# Changing a minibinder against a nuclear transport factor 2 family protein

The target was a nuclear transport factor 2 family protein from Pseudomonadota, possibly a single domain of a longer chain.

Target sequence: MTNFLSRWHKSIEDKIVDSTMMVDEVEFCSPLVYKPIIGVEMVTKYLIAANDVLNNPNFRYISEFTDQNKACLVFETKLDDIEVTGIDLIEWNDEEKMVKLSVFIRPFSALTKVGEHMSMKLNAMS

The site comprised three parts of the target: a stretch of helix and loop from D14 to D24, a helical surface from V40 to D52, and the C-terminal end from K121 to S126. It mixed hydrophobic side chains with charged ones.

The starting design was a 65-residue minibinder: SEEEVESLLRQARILVRFMRESKAKGRPLTPETRASFRRHFEFLKRRLGGNPEALREFLRLARAR

Predicted starting complex, target first:
Amino acid sequence: MTNFLSRWHKSIEDKIVDSTMMVDEVEFCSPLVYKPIIGVEMVTKYLIAANDVLNNPNFRYISEFTDQNKACLVFETKLDDIEVTGIDLIEWNDEEKMVKLSVFIRPFSALTKVGEHMSMKLNAMS
Amino acid sequence: SEEEVESLLRQARILVRFMRESKAKGRPLTPETRASFRRHFEFLKRRLGGNPEALREFLRLARAR
């Protein structure tokens, strides 16, 4: 397990978002909207919200695939009794900082439920 | 490191902004959101604890929230 992935798993376990793990121009591709979010300030905001929604007591990673500075982490969680399956596709640089995170979620009903909770959370934080 | 300290203080300012914006709209934080902010503030406090000047600035930011 790489140093970056060890820190990533620790941050998920501790339920925190650590902005020192990201480059300033980090890119976040949400499963809900087409346009990527660019920049550590806005990405930190969105990841805190996503962490509060998805990283609940039912959250777990069930598979992990890595190739050099990229990882595909398959997760399961539950939201309002709806089972959620998704993928965190992570890319980091040689300085062990995340440059891009893409999140994919299935099925459509789970994605819809996640979108409802994310919209409420982000609206409350703005 | 100096870069790390700057990054941590930036995150503290982000959290304070979120809390201030919520208060300005008259919405009390839910227990879950308050716990999340507390967790992040404690994380930042631990990471800054070895730098007295940065910790002083962090505590000033945390008090102002």

Its first two helices and the loop between them faced the site. All structures and binding outcomes described here were computed by a model that predicts protein structure, and none was measured.

## 1. F18R and R27M

With F18R and R27M, predicted affinity decreased sharply. F18, in binder helix 1, had rested against target K45, while R27 in the loop had hydrogen-bonded to the backbone of target N123. The candidate could not be placed reliably on the target. Arginine beside K45 may have caused repulsion, but neither change was tested alone. The starting sequence remained the working design.

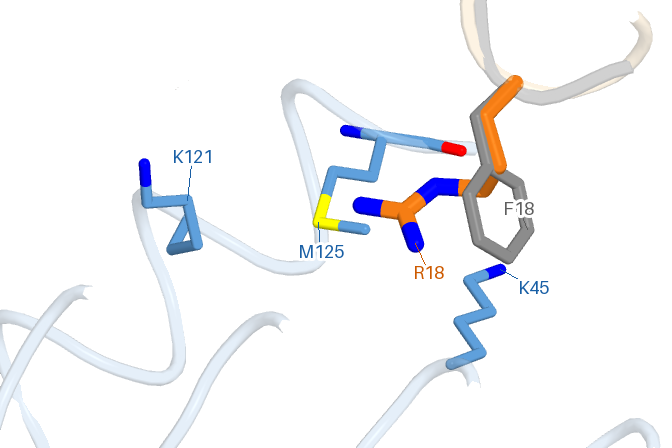
F18R laid onto the earlier design's pose near target K45, K121 and M125, with the old side chain gray, the new one orange and target residues blue. Here and below, any dashes link polar atoms that lie close in one sampled model; the text follows the consensus of the predictions, so the two can differ.

## 2. F18L and R38E

The candidate carrying F18L and R38E was expected to be a stronger binder and became the working design. L18 kept the contact with target K45 and added target M125, and binder S7 gained contact with target T20. Position 38, in helix 2, made no consistent contact before or after. Leucine plausibly suited the nonpolar surface of methionine, although the charge reversal at 38 could also have contributed.

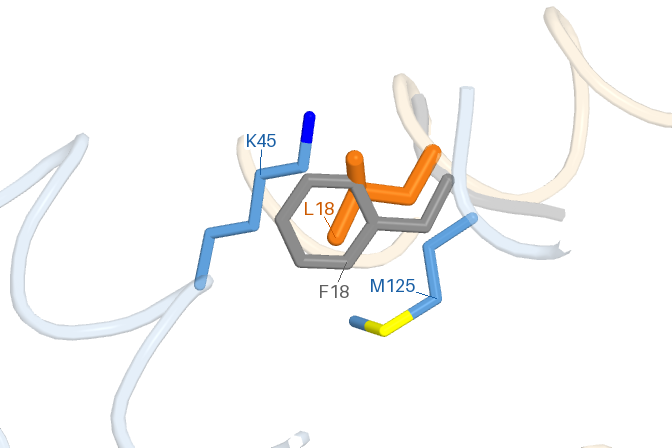
F18L with target K45 and M125.

## 3. F43K

F43K alone caused a large decrease in predicted affinity and was dropped. The phenylalanine, in helix 2, had lain against target I16 and D18, and with lysine no dependable complex emerged. Although lysine could in principle pair with D18, hydrophobic cover for I16 apparently mattered more.

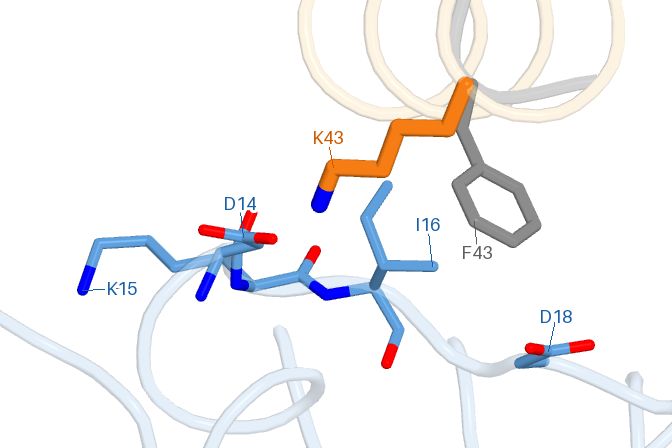
F43K laid onto the earlier design's pose, with target D14, K15, I16 and D18.

## 4. I14N and H40T

Together, I14N and H40T were expected to make a much weaker binder, and neither was kept. I14 in helix 1 had touched target E41. H40 in helix 2 had nestled against target I16, V17 and I48 while hydrogen-bonding to the V17 backbone. The new binding arrangement was uncertain. Asparagine offered less nonpolar surface, and threonine was probably too short to fill both of histidine's roles.

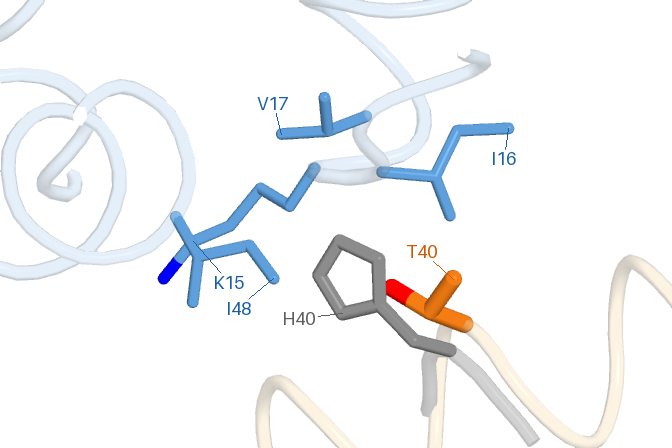
H40T with target K15, I16, V17 and I48.

## 5. R10K and R47T

R10K with R47T greatly decreased predicted affinity, so the working design stood. R10 in helix 1 had formed a salt bridge with target D24 and leaned on V40 and E41, whereas lysine only grazed D24 and V40.

R47 in helix 2 had paired with target D18, despite the nearby positive charge of target R7, and threonine made no lasting contact. Binder K25 also lost its hydrogen bond to the target S126 backbone. Arginine's reach may have mattered at either changed position.

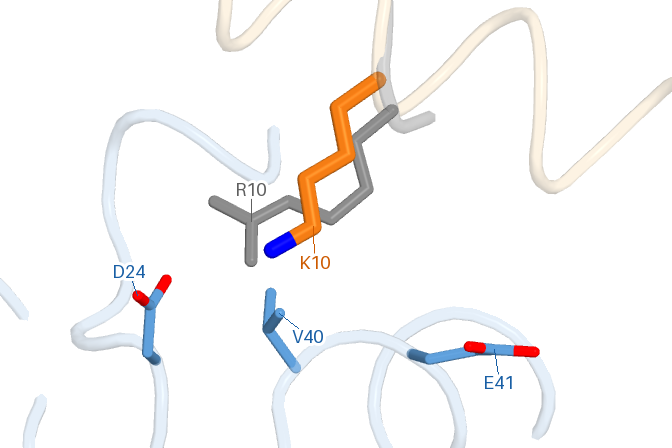
R10K with target D24, V40 and E41.

## 6. E32W

The E32W candidate was expected to be a far weaker binder and was set aside. E32, in helix 2, had only brushed target K121, yet tryptophan left the binder without a reliable placement. Losing so faint a contact did not explain the result, though the bulky ring may have been hard to accommodate.

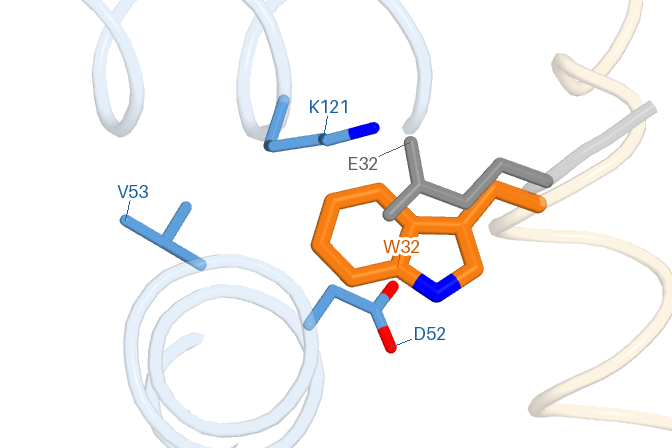
E32W with target D52, V53 and K121.

## 7. R39W

After R39W, predicted affinity decreased steeply, and arginine was retained. From helix 2, R39 had hydrogen-bonded to the target K15 backbone, contacted K15 and I16, and formed a salt bridge with target D52. No trustworthy complex was obtained with tryptophan, which presumably lacked the charge and flexibility to link these two parts of the site.

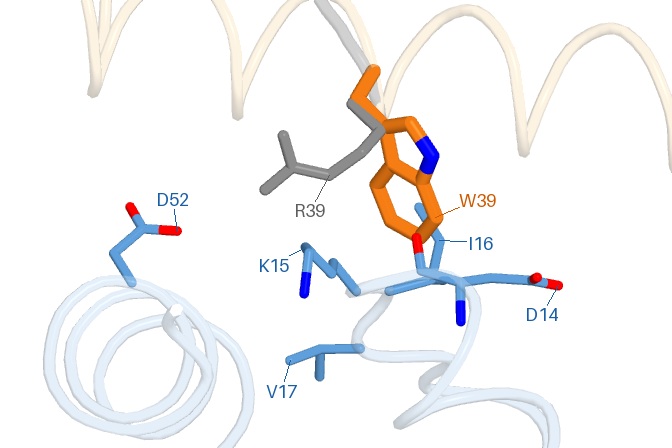
R39W laid onto the earlier design's pose, with target D14, K15, I16, V17 and D52.

## 8. K25E and R47K

Combining K25E and R47K gave a candidate expected to bind much more weakly, and it was discarded. K25 in helix 1 had touched target S126 and hydrogen-bonded to its backbone, and R47 had paired with target D18. The new contacts could not be established. Glutamate might have been repelled by the terminal carboxylate of S126, or lysine might have paired less well with D18.

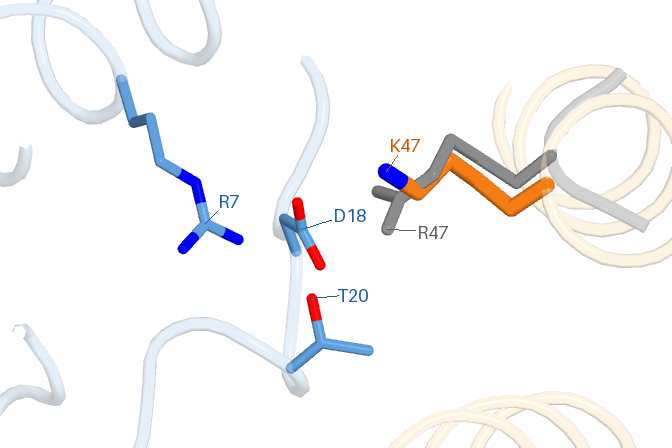
R47K with target R7, D18 and T20.

## 9. E4T and E32Y

E4T and E32Y brought a large decrease in predicted affinity and were not carried forward. E4 in helix 1 had rested on target T20, and E32 had scarcely reached target K121. The candidate's position on the target was unclear. The resemblance to E32W suggested that aromatic rings fitted poorly at 32, though E4T could have shared responsibility.

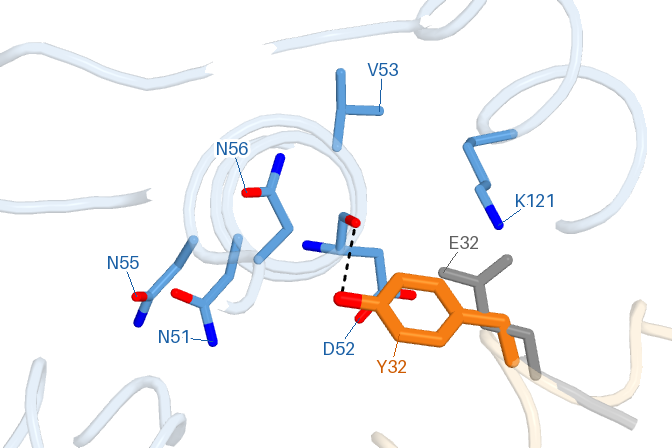
E32Y with target N51, D52, V53, N55, N56 and K121.

## 10. L8Q and F43W

With L8Q and F43W, the candidate was expected to be a weaker binder, and the working design was unchanged. In helix 1, glutamine kept only a trace of leucine's contact with target T20. W43 still lay against target I16 and D18, but binder R39 lost contact with I16 and binder R47 lost its salt bridge to D18.

Binder I14 gained target T44, while binder E21 approached the similarly charged target E41. The larger ring may have displaced its neighbors, but its effect could not be separated from that of L8Q.

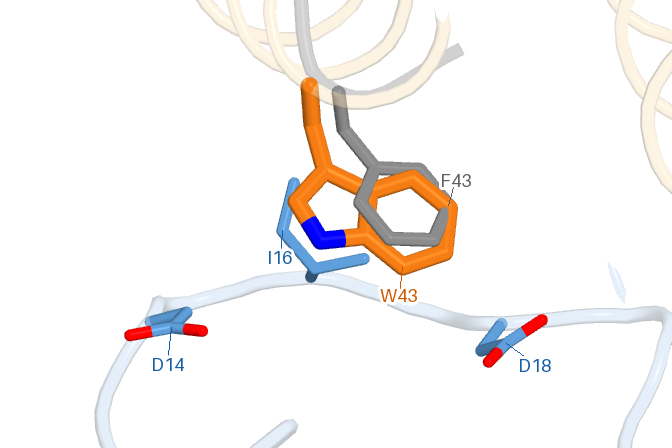
F43W with target D14, I16 and D18.

## 11. R10Y and H40E

For R10Y with H40E, predicted affinity decreased greatly, and both were rejected. The modelled complex was too uncertain to interpret. Tyrosine could not reproduce the salt bridge from R10 to target D24, and glutamate put a negative charge where H40 had met the hydrophobic target residues I16, V17 and I48. Either change could have accounted for the loss.

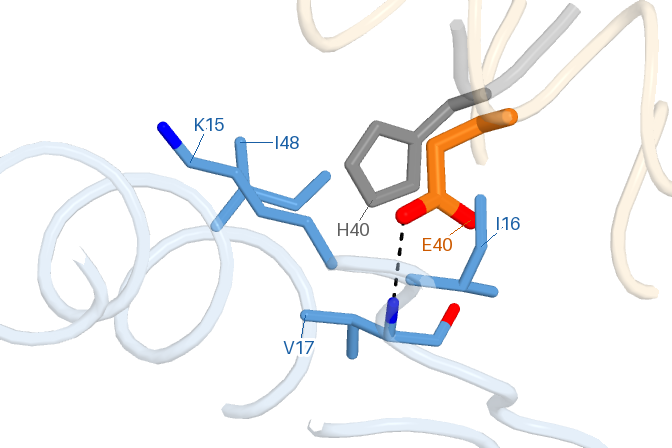
H40E with target K15, I16, V17 and I48.

## 12. Q11V and F43L

Q11V and F43L were expected to yield a far weaker binder and were left behind. Q11 in helix 1 had hydrogen-bonded to the target V17 and S19 backbones and the S19 side chain, and had also touched target T44. No clear binding mode remained. Valine's side chain could not form those bonds, and leucine may have covered target I16 and D18 less fully than F43.

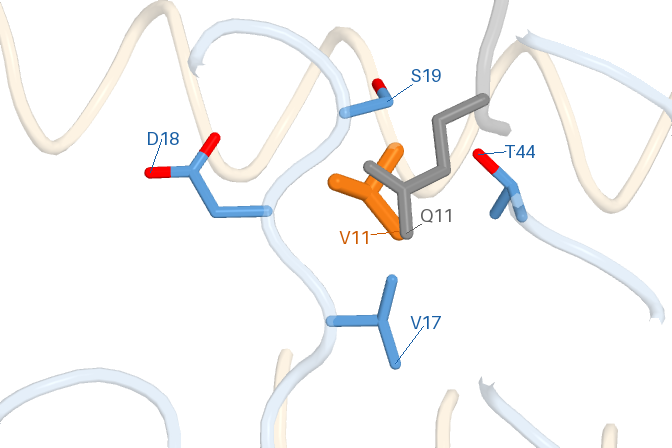
Q11V with target V17, D18, S19 and T44.

## 13. R10Y and R17Y

The pair R10Y and R17Y sharply decreased predicted affinity, so both arginines stayed. These helix 1 residues had formed salt bridges with target D24 and E41, respectively. The candidate had no dependable placement, plausibly because neutral tyrosines left both acidic residues without their charged partners.

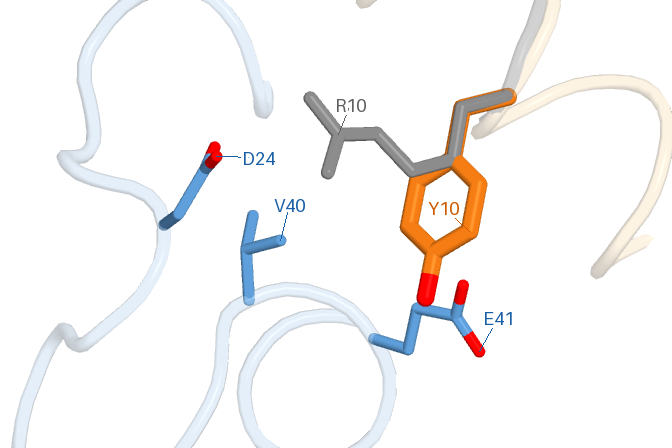
R10Y laid onto the earlier design's pose, with target D24, V40 and E41.

## 14. S36H and F43M

A candidate with S36H and F43M was expected to be a much weaker binder and was not adopted. S36 in helix 2 had hydrogen-bonded to target D52, and F43 had covered target I16 and D18. The replacements' contacts were unresolved. Histidine may have crowded a space suited to serine, while methionine lacked the flat surface of phenylalanine.

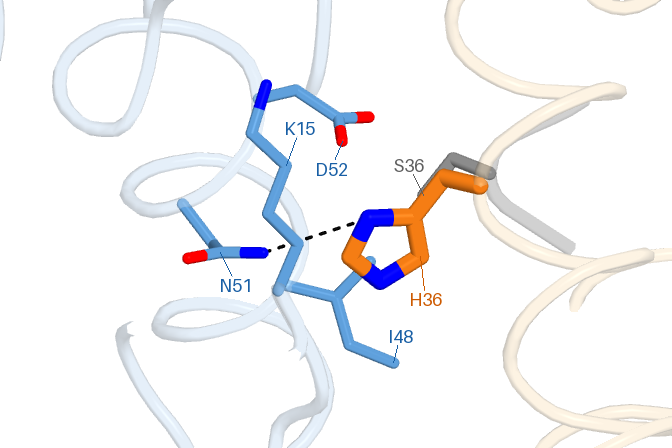
S36H with target K15, I48, N51 and D52.

## 15. Q11W and K25N

With Q11W and K25N, predicted affinity increased, and this candidate became the working design. W11 gave up glutamine's hydrogen bonds to target S19 and its contact with T44, but kept a bond to the V17 backbone and spread along target I16 through T20. N25 still touched target S126, without the backbone hydrogen bond.

Binder I14 gained target V40 and T44, and binder R17 settled against target E41. Binder L8, T33 and R39 lost their links to target T20, K121 and I16, respectively. Unlike valine, tryptophan offered both a broad surface and a hydrogen-bond donor, a plausible advantage, though it was not tested apart from K25N.

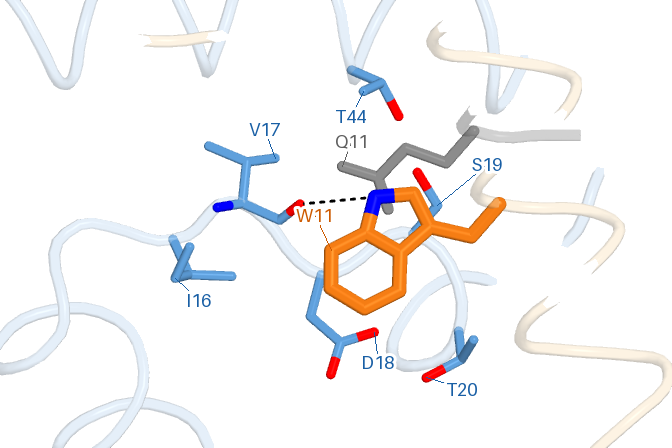
Q11W with target I16, V17, D18, S19, T20 and T44.

## 16. R27H

R27H left predicted affinity essentially unchanged, and the working design kept arginine. The binder loop's hydrogen bond to the target N123 backbone gave way to glancing contacts with N123, A124 and S126, while binder F37 gained target I48. Either that bond contributed little or the new contact offset its loss.

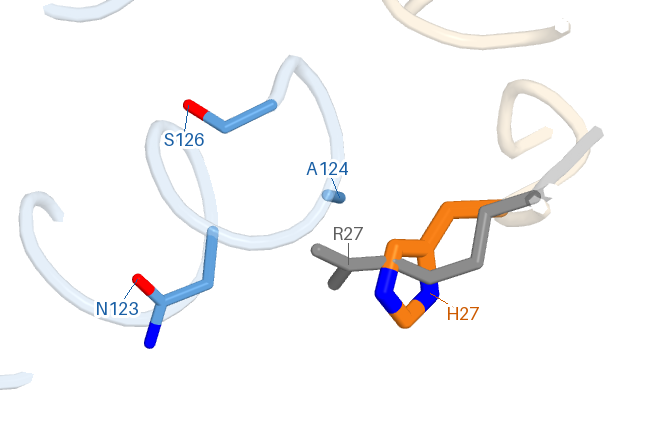
R27H with target N123, A124 and S126.

## 17. R39E

The charge reversal R39E decreased predicted affinity by a wide margin and was dropped. Arginine's bonds to target D52 and the K15 backbone disappeared, and glutamate merely skimmed target I16. Binder R27 also lost its bond to target N123, although binder F37 gained target I48. Arginine had sat near the positive charge of K15, but relieving that repulsion apparently could not compensate for losing its bonds.

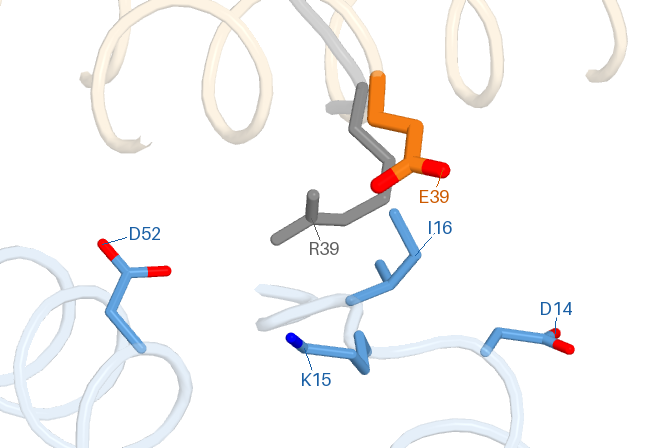
R39E with target D14, K15, I16 and D52.

## 18. E32Q

E32Q was expected to make a stronger binder and entered the working design. Where glutamate had hardly met target K121, glutamine hydrogen-bonded to it, rested against target D52 and bonded to the D52 backbone. Binder T33 regained its bond to K121, and binder L18 gained target T44. The amide probably helped by supplying a donor and removing negative charge near D52, without the bulk of tryptophan or tyrosine.

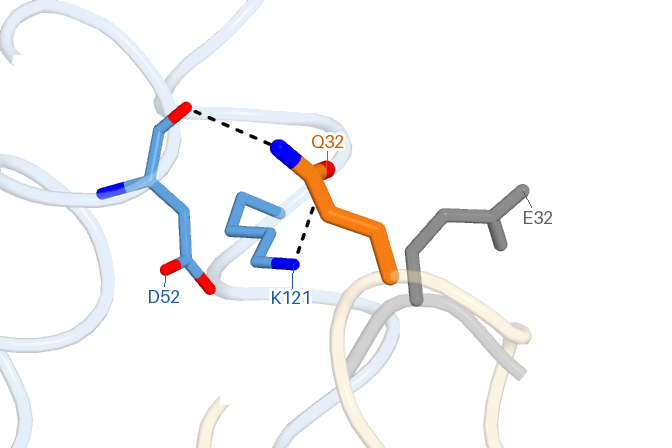
E32Q with target D52 and K121.

## The resulting design

Candidate 18 was the best overall, carrying Q11W, F18L, K25N, E32Q and R38E. It was expected to be a much stronger binder than the starting design, and its interface was predicted with confidence.

Final sequence: SEEEVESLLRWARILVRLMRESKANGRPLTPQTRASFERHFEFLKRRLGGNPEALREFLRLARAR

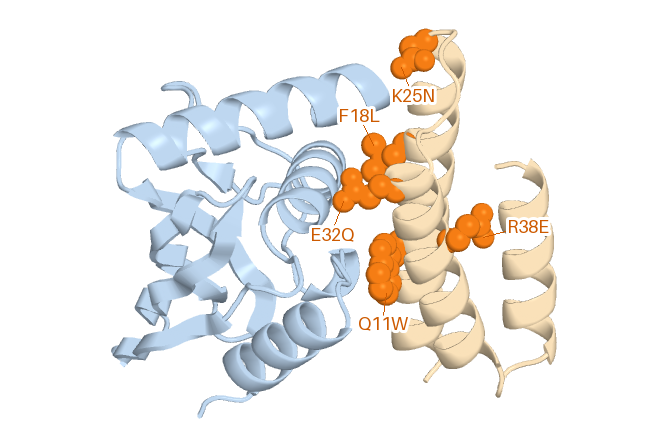
The whole final complex, with the target pale blue, the binder pale orange and side chains that differ from the start as orange spheres.

## What the predictions favored

On binder helix 1, the predictions favored nonpolar contacts bordered by salt bridges. Tryptophan at 11 lay along target I16 to T20, isoleucine at 14 met V40, E41 and T44, and leucine at 18 met T44 and K45. Arginines at 10 and 17 paired with target D24 and E41. These preferences all came from paired changes, so individual contributions remained uncertain.

On helix 2, single changes gave firmer evidence. The predictions favored a neutral amide at 32 between target D52 and K121, arginine at 39 linking D52 to the K15 backbone, and phenylalanine at 43 against I16. Paired changes were also consistent with keeping a small polar residue at 36 and histidine at 40. In the binder loop, position 27 tolerated histidine.

The predictions argued against aromatic bulk at binder position 32, tryptophan or negative charge at 39, and lysine at 43. More broadly, they favored side chains that both fitted against the target and hydrogen-bonded to its backbone, as binder W11, Q32, R39 and H40 did.